# Fitting a minibinder to a helical site on a DUF1476 protein

This site mixes oily side chains with acidic and basic ones, so a binder must cover hydrophobic surface while accommodating nearby charges. The target is a DUF1476 domain-containing protein from Rhodospirillaceae, and the binder is a 70-residue helical minibinder. All structures and outcomes here come from comparing computer predictions, and none is measured.

Target sequence: MSDPFQEREKAFEAKYEHDEALRFRIITRRNKLLGLWVAGEVGITGADADAYAQDLIEYDLTHAGKTDIVDKVRADLAARGIEMSTHRLELRIAKLLHEAEAQVNAELVGKPSH

Starting binder, the first working design: MSKEELLKEVDRLAEELRKVARKHPDLPGGSFNIIMAAKEIDEIKDGLSKKGLEKLIEILRKFIRELRAN

## The surface around target Phe24 and Arg25

Q: Binder Leu56, in helix 3, rests against target Phe24 and Leu61. Does changing leucine 56 to glutamate tighten or loosen predicted binding?

A: Predicted binding is far looser. Glu56 loses Phe24 and only grazes Leu61, probably because a carboxylate suits this oily patch poorly.

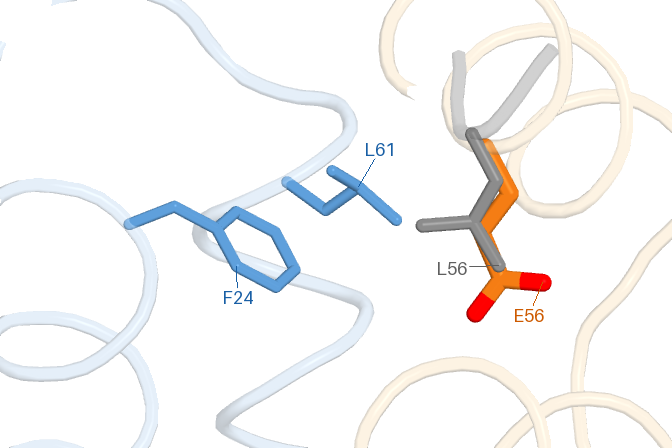
Leucine 56 to glutamate beside target Phe24 and Leu61, with the old side chain gray, the new one orange and target residues blue. In every panel, a dashed line is a polar contact in that particular model; the description keeps to bonds found in a majority of the models.

Q: Binder Asn33, in helix 2, hydrogen-bonds to target Asp19 and Arg25 and touches Leu22. Is modelled binding impaired by changing asparagine 33 to glutamate?

A: No, it is predicted to be preserved. Glu33 meets target Leu22 and Leu108 and forms a salt bridge with Arg25, which may offset the lost hydrogen bonds. Ties leave the working design unchanged.

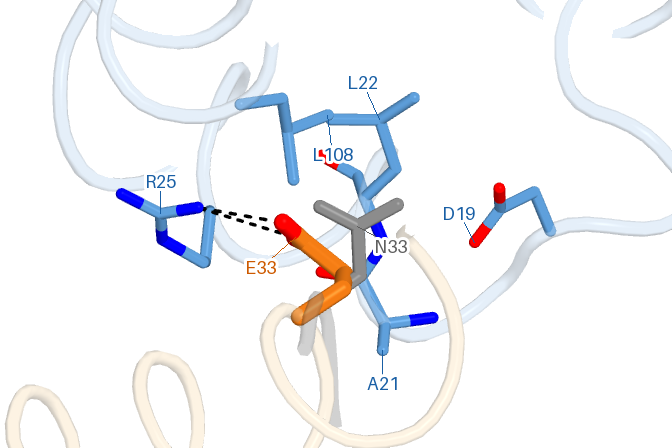
Asparagine 33 to glutamate, with target Asp19, Leu22, Arg25 and Leu108.

Q: Binder Glu40, in helix 2, lies against target Thr28. What would you anticipate from changing glutamate 40 to arginine?

A: A steep decline in predicted binding. The binder cannot be placed reliably, so its contacts are unknown. Repulsion from nearby target Arg25 and Arg29 is a plausible cause.

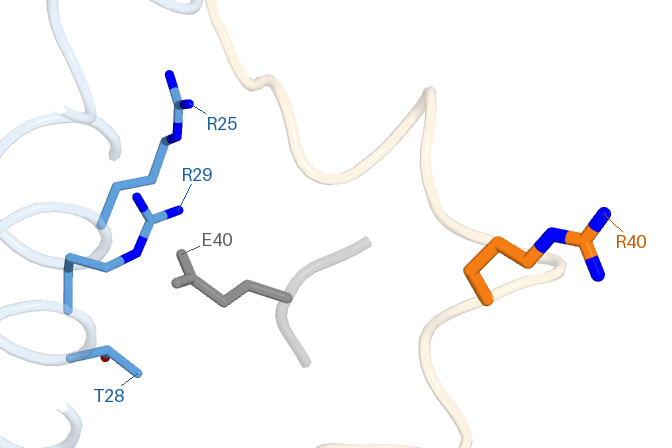
Glutamate 40 to arginine, overlaid on the working design's pose, with target Arg25, Thr28 and Arg29.

## Binder helix 3 and the loop before it

Q: Binder Lys62, in helix 3, leans on target Glu20. Would you expect changing lysine 62 to leucine to destabilise the complex?

A: No, predicted stability stays about the same. Leu62 still meets Glu20, suggesting that the positive charge is dispensable in this design.

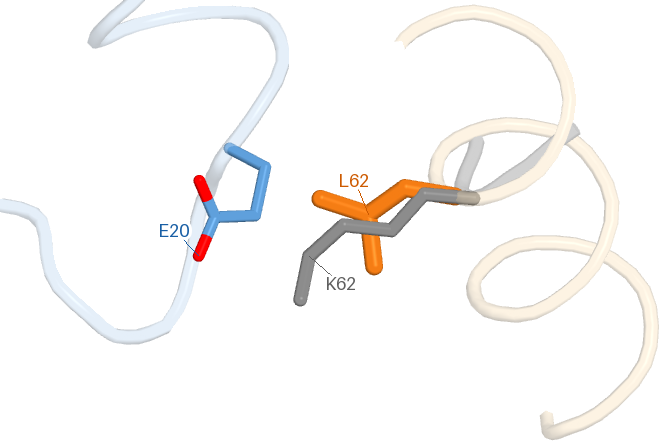
Lysine 62 to leucine, with target Glu20.

Q: Binder Lys51, in helix 3, touches target Thr62 and hydrogen-bonds to its backbone. Suppose we change lysine 51 to histidine. Is the binder predicted to be poorer?

A: No, it is predicted to be about as good. His51 keeps the contact without the hydrogen bond, and binder Lys55 now reaches Thr62, perhaps compensating.

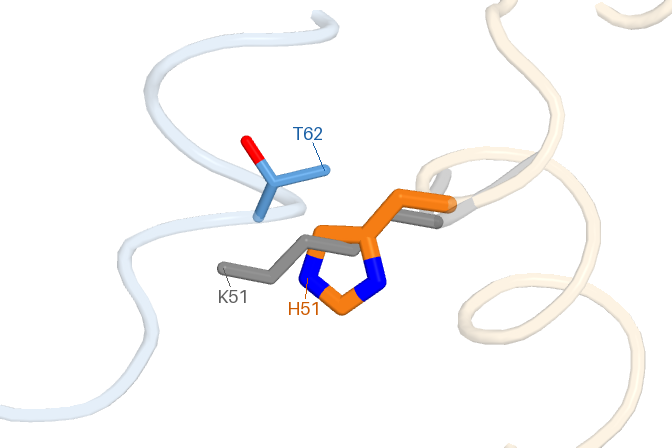
Lysine 51 to histidine, with target Thr62.

Q: Binder Leu48, in the loop, sits against target Glu58 and Leu61. Does changing leucine 48 to glutamate tighten or loosen predicted binding?

A: Predicted binding is much looser, and no dependable arrangement of the complex emerges. The new carboxylate probably repels Glu58.

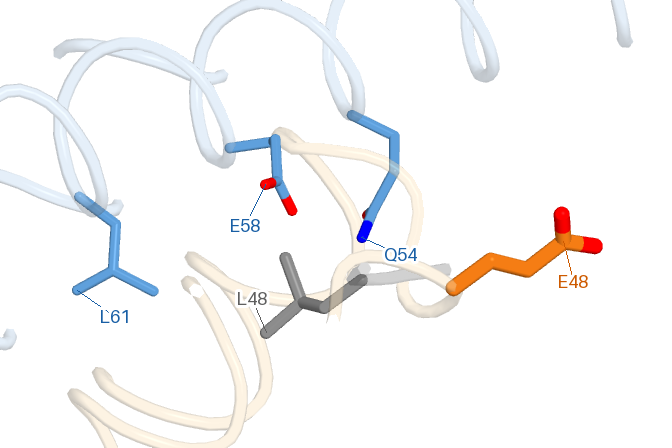
Leucine 48 to glutamate, overlaid on the working design's pose, with target Gln54, Glu58 and Leu61.

Q: Binder Gly52, in helix 3, just brushes target Glu58, Leu61 and Thr62. Is modelled binding impaired by changing glycine 52 to valine?

A: Yes, the predicted impairment is severe. Val52 presses on Glu58 and Thr62, but binder Ile44 loses target Ile57, binder Leu48 loses Leu61, and binder Ser49 loses its backbone hydrogen bond to Glu58. The added bulk seems to wedge the surfaces apart.

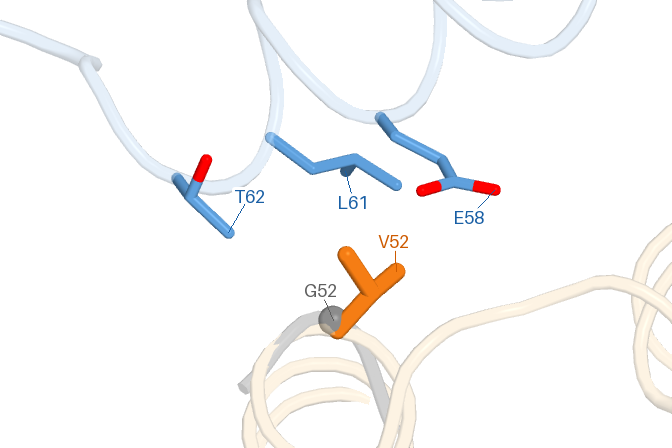
Glycine 52 to valine, with target Glu58, Leu61 and Thr62.

## Binder helix 2 and the turn into helix 3

Q: Binder Ile34, in helix 2, contacts target Ala21. What would you anticipate from changing isoleucine 34 to tyrosine?

A: An improvement in predicted binding, so Tyr34 enters the working design. It still contacts Ala21, while binder Ile44 gains target Thr28. The helix may settle differently, but the contacts offer no clear explanation.

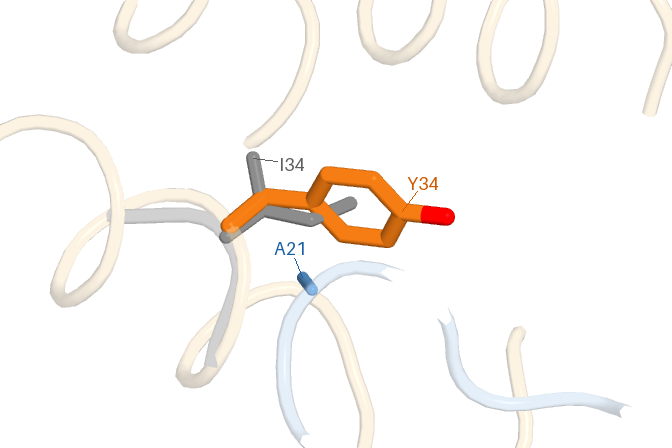
Isoleucine 34 to tyrosine, with target Ala21.

Q: With Tyr34 in place, binder Gly52 skims target Glu58 and Thr62. Would you expect changing glycine 52 to tyrosine to destabilise the complex?

A: Yes, the modelled complex is strongly destabilised. Tyr52 lies against both residues, but binder Ile44 loses target Thr28 and Ile57. The ring probably prevents a close approach.

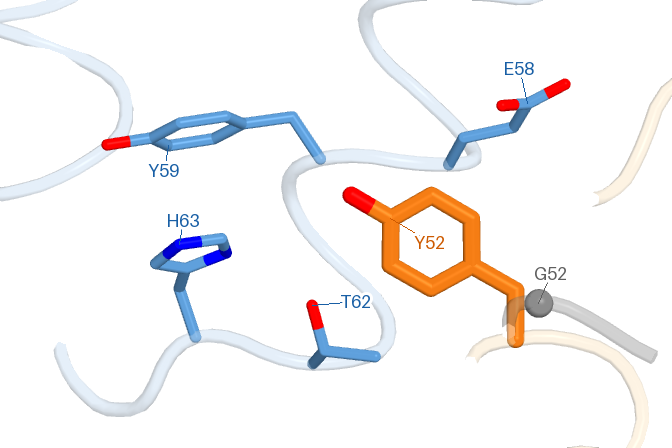
Glycine 52 to tyrosine, with target Glu58, Tyr59, Thr62 and His63.

Q: Binder Ile44, in helix 2, touches target Thr28 and Ile57, and its backbone hydrogen-bonds to Gln54. Does changing isoleucine 44 to threonine tighten or loosen predicted binding?

A: Predicted binding is looser. Thr44 retains only the backbone bond, and is probably too short and polar to replace isoleucine's packing.

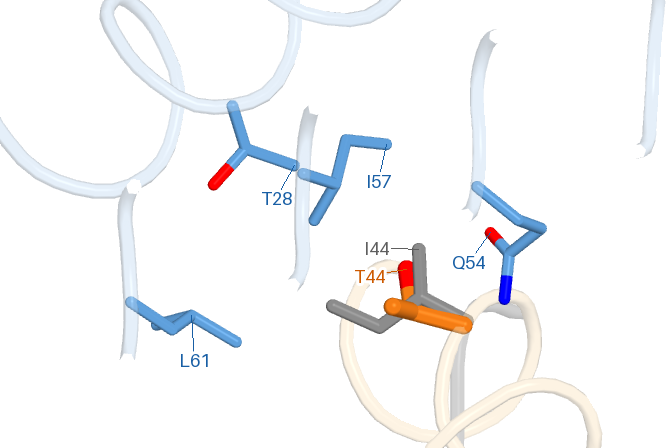
Isoleucine 44 to threonine, with target Thr28, Gln54 and Ile57.

Q: Binder Leu48 still rests on target Glu58 and Leu61. Is modelled binding impaired by changing leucine 48 to glutamine?

A: No, predicted binding holds. Gln48 keeps Glu58 and hydrogen-bonds to the side chain and backbone of target Gln54, although binder Ile44 loses its own bond there. Glutamine resembles glutamate without the charge, which suggests that charge drives the decline with Glu48.

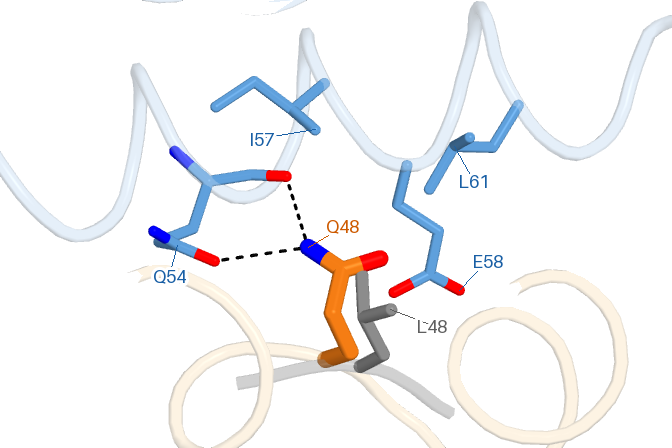
Leucine 48 to glutamine, with target Gln54, Glu58 and Leu61.

Q: Binder Pro28, in helix 2, makes no lasting contact with the target. Suppose we change proline 28 to arginine. Is the binder predicted to be poorer?

A: No, it is predicted to do about as well. Arg28 also finds no consistent partner, so this position probably lies outside the interface.

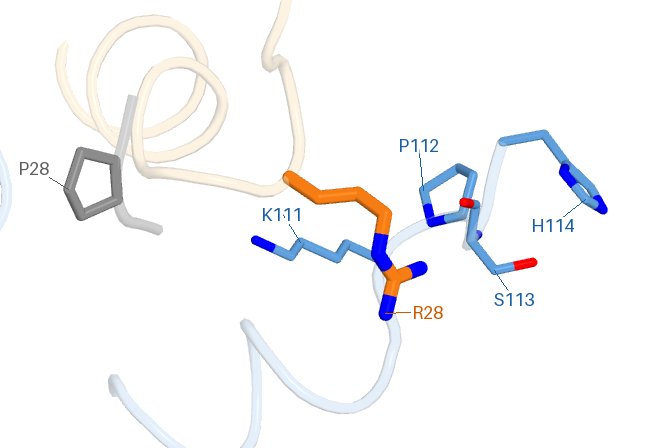
Proline 28 to arginine, with the old binder overlaid on the new pose, near target Lys111, Pro112, Ser113 and His114.

## Binder helix 3 and the surface around target Ala21

Q: Binder Phe63, in helix 3, covers target Glu20, Ala21 and Phe24. What would you anticipate from changing phenylalanine 63 to alanine?

A: Predicted binding improves, and Ala63 joins Tyr34 in the working design. Alanine hardly reaches Glu20 and Ala21, but binder Ile44 gains target Phe24, binder Ala37 meets target Arg25, and binder Glu40 forms a salt bridge with that arginine. Glu40 and Ile44 both leave target Thr28. Removing the ring may let the helices seat more comfortably.

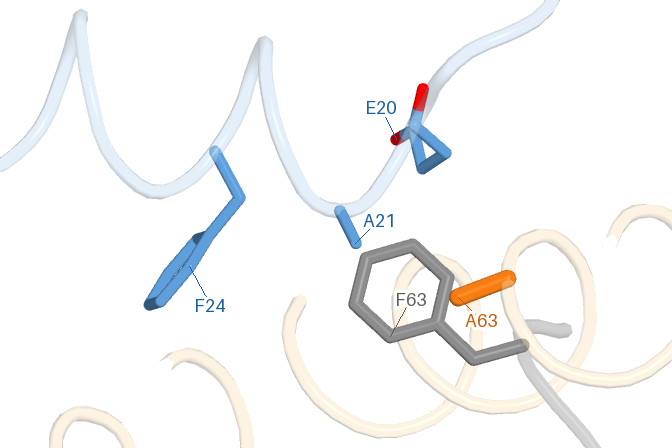
Phenylalanine 63 to alanine, with target Glu20, Ala21 and Phe24.

Q: Binder Lys51 still touches target Thr62 and bonds to its backbone. Would you expect changing lysine 51 to asparagine to destabilise the complex?

A: No, computed stability is essentially unchanged. Like histidine, Asn51 keeps the contact without the hydrogen bond, so that bond probably contributes little.

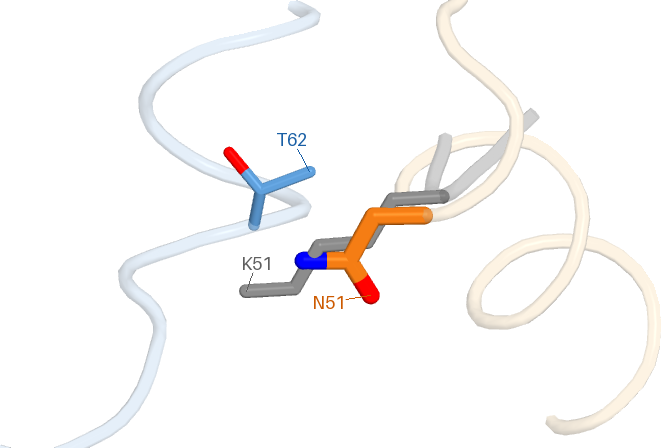
Lysine 51 to asparagine, with target Thr62.

Q: Binder Ile59, in helix 3, nestles against target Glu20 and Phe24. Suppose we change isoleucine 59 to tyrosine. Is the binder predicted to be poorer?

A: Yes, it is predicted to be far poorer. Tyr59 keeps Phe24 but loses Glu20. Binder Lys62 also loses its hydrogen bond to the backbone of target Glu17, and binder Glu66 leaves target His18. The larger ring may displace this end of the helix.

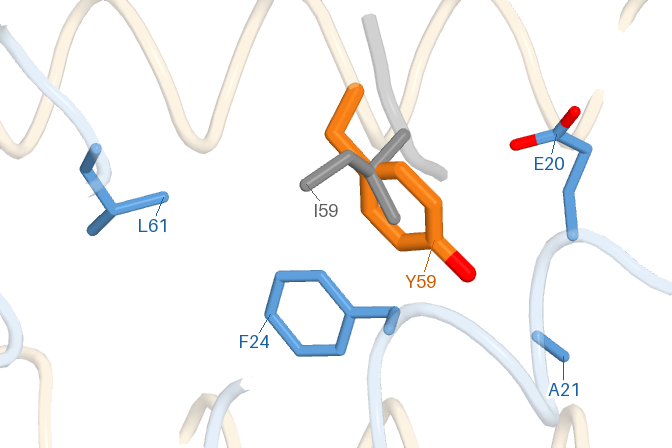
Isoleucine 59 to tyrosine, with target Glu20, Ala21, Phe24 and Leu61.

Q: With Ala63 in place, binder Gly52 lightly touches target Glu58, Leu61 and Thr62. Does changing glycine 52 to tyrosine now tighten or loosen predicted binding?

A: Predicted binding is again far looser, this time with no trustworthy placement of the binder. Trimming position 63 apparently makes no room here.

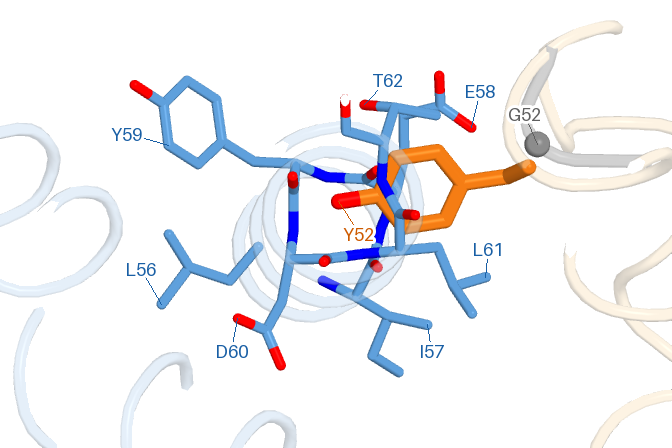
Glycine 52 to tyrosine, overlaid on the working design's pose, with target Glu58, Leu61, Thr62 and their neighbours.

Q: Binder Tyr34 lies over target Ala21. Is modelled binding impaired by changing tyrosine 34 to glutamine?

A: No, it is predicted to be preserved, and the working design keeps tyrosine. Gln34 also reaches Ala21, so an aromatic ring seems unnecessary.

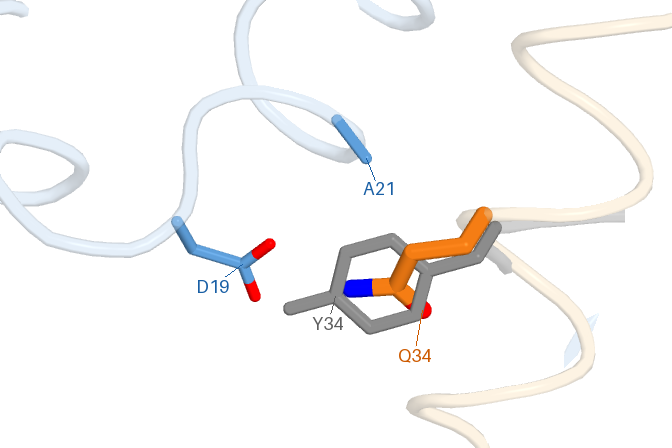
Tyrosine 34 to glutamine, with target Asp19 and Ala21.

Q: Binder Glu66, in helix 3, touches target His18, Asp19 and Glu20, bonding to the Glu20 backbone while close to the like charge of Asp19. What would you anticipate from changing glutamate 66 to threonine?

A: A decline in predicted binding. Thr66 merely grazes His18, and binder Lys62 loses its bond to target Glu17. Glutamate's reach and hydrogen bond probably outweigh the repulsion.

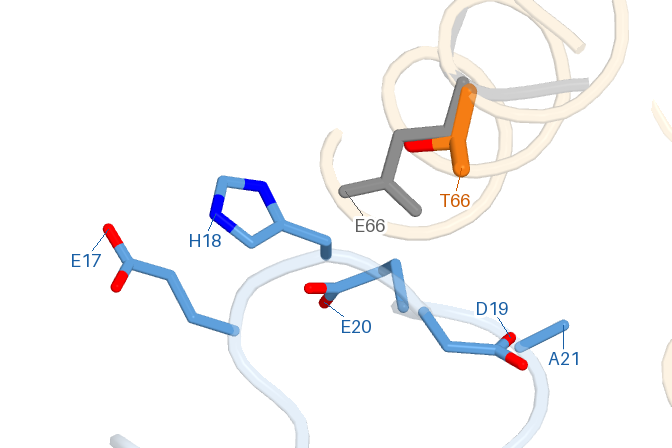
Glutamate 66 to threonine, with target Glu17, His18, Asp19 and Glu20.

Q: Binder Lys51 retains its packing and hydrogen bond with target Thr62. Would you expect changing lysine 51 to tyrosine to destabilise the complex?

A: Yes, predicted stability falls. Tyr51 touches Thr62 without the bond, and binder Phe32 gains target Pro112. Histidine and asparagine lose the same bond harmlessly, so the contacts do not explain the decline, though tyrosine's bulk might.

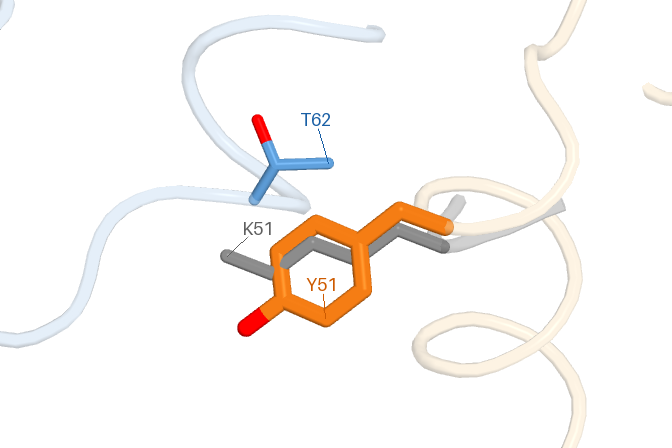
Lysine 51 to tyrosine, with target Thr62.

## The whole interface

The best design carries two edits, isoleucine 34 to tyrosine and phenylalanine 63 to alanine, and is predicted to bind far better than the start.

Final sequence: MSKEELLKEVDRLAEELRKVARKHPDLPGGSFNYIMAAKEIDEIKDGLSKKGLEKLIEILRKAIRELRAN

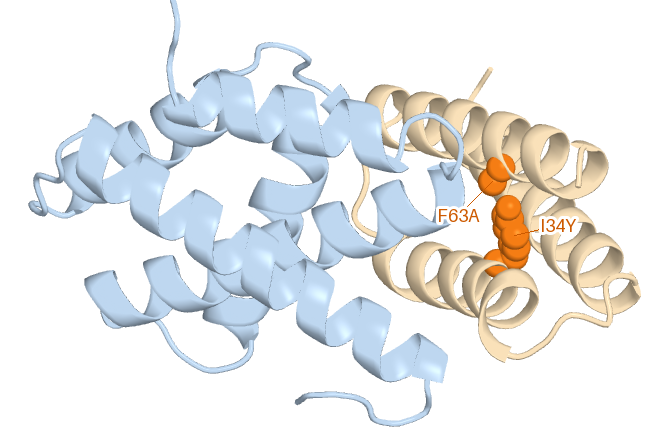
The final complex, with the target pale blue, the binder pale orange, and binder Tyr34 and Ala63 as orange spheres.

The predictions favor an aliphatic core, with binder Ile41, Ile44, Leu56 and Ile59 gathered around target Phe24. Polar contacts flank it: binder Glu40 pairs with target Arg25 and Arg29, binder Ser49 hydrogen-bonds to target Glu58, and binder Glu66 reaches the backbone of target Glu20.

They also favor leaving room on the binder, with glycine at 52 and alanine over phenylalanine at 63. Tyrosine or glutamine suits position 34, leucine or glutamine suits 48, and lysine, histidine or asparagine suits 51.

They disfavor a negative charge at binder positions 48 or 56, a positive charge at 40, shortening to threonine at 44 or 66, tyrosine at 51 or 59, and added bulk at 52.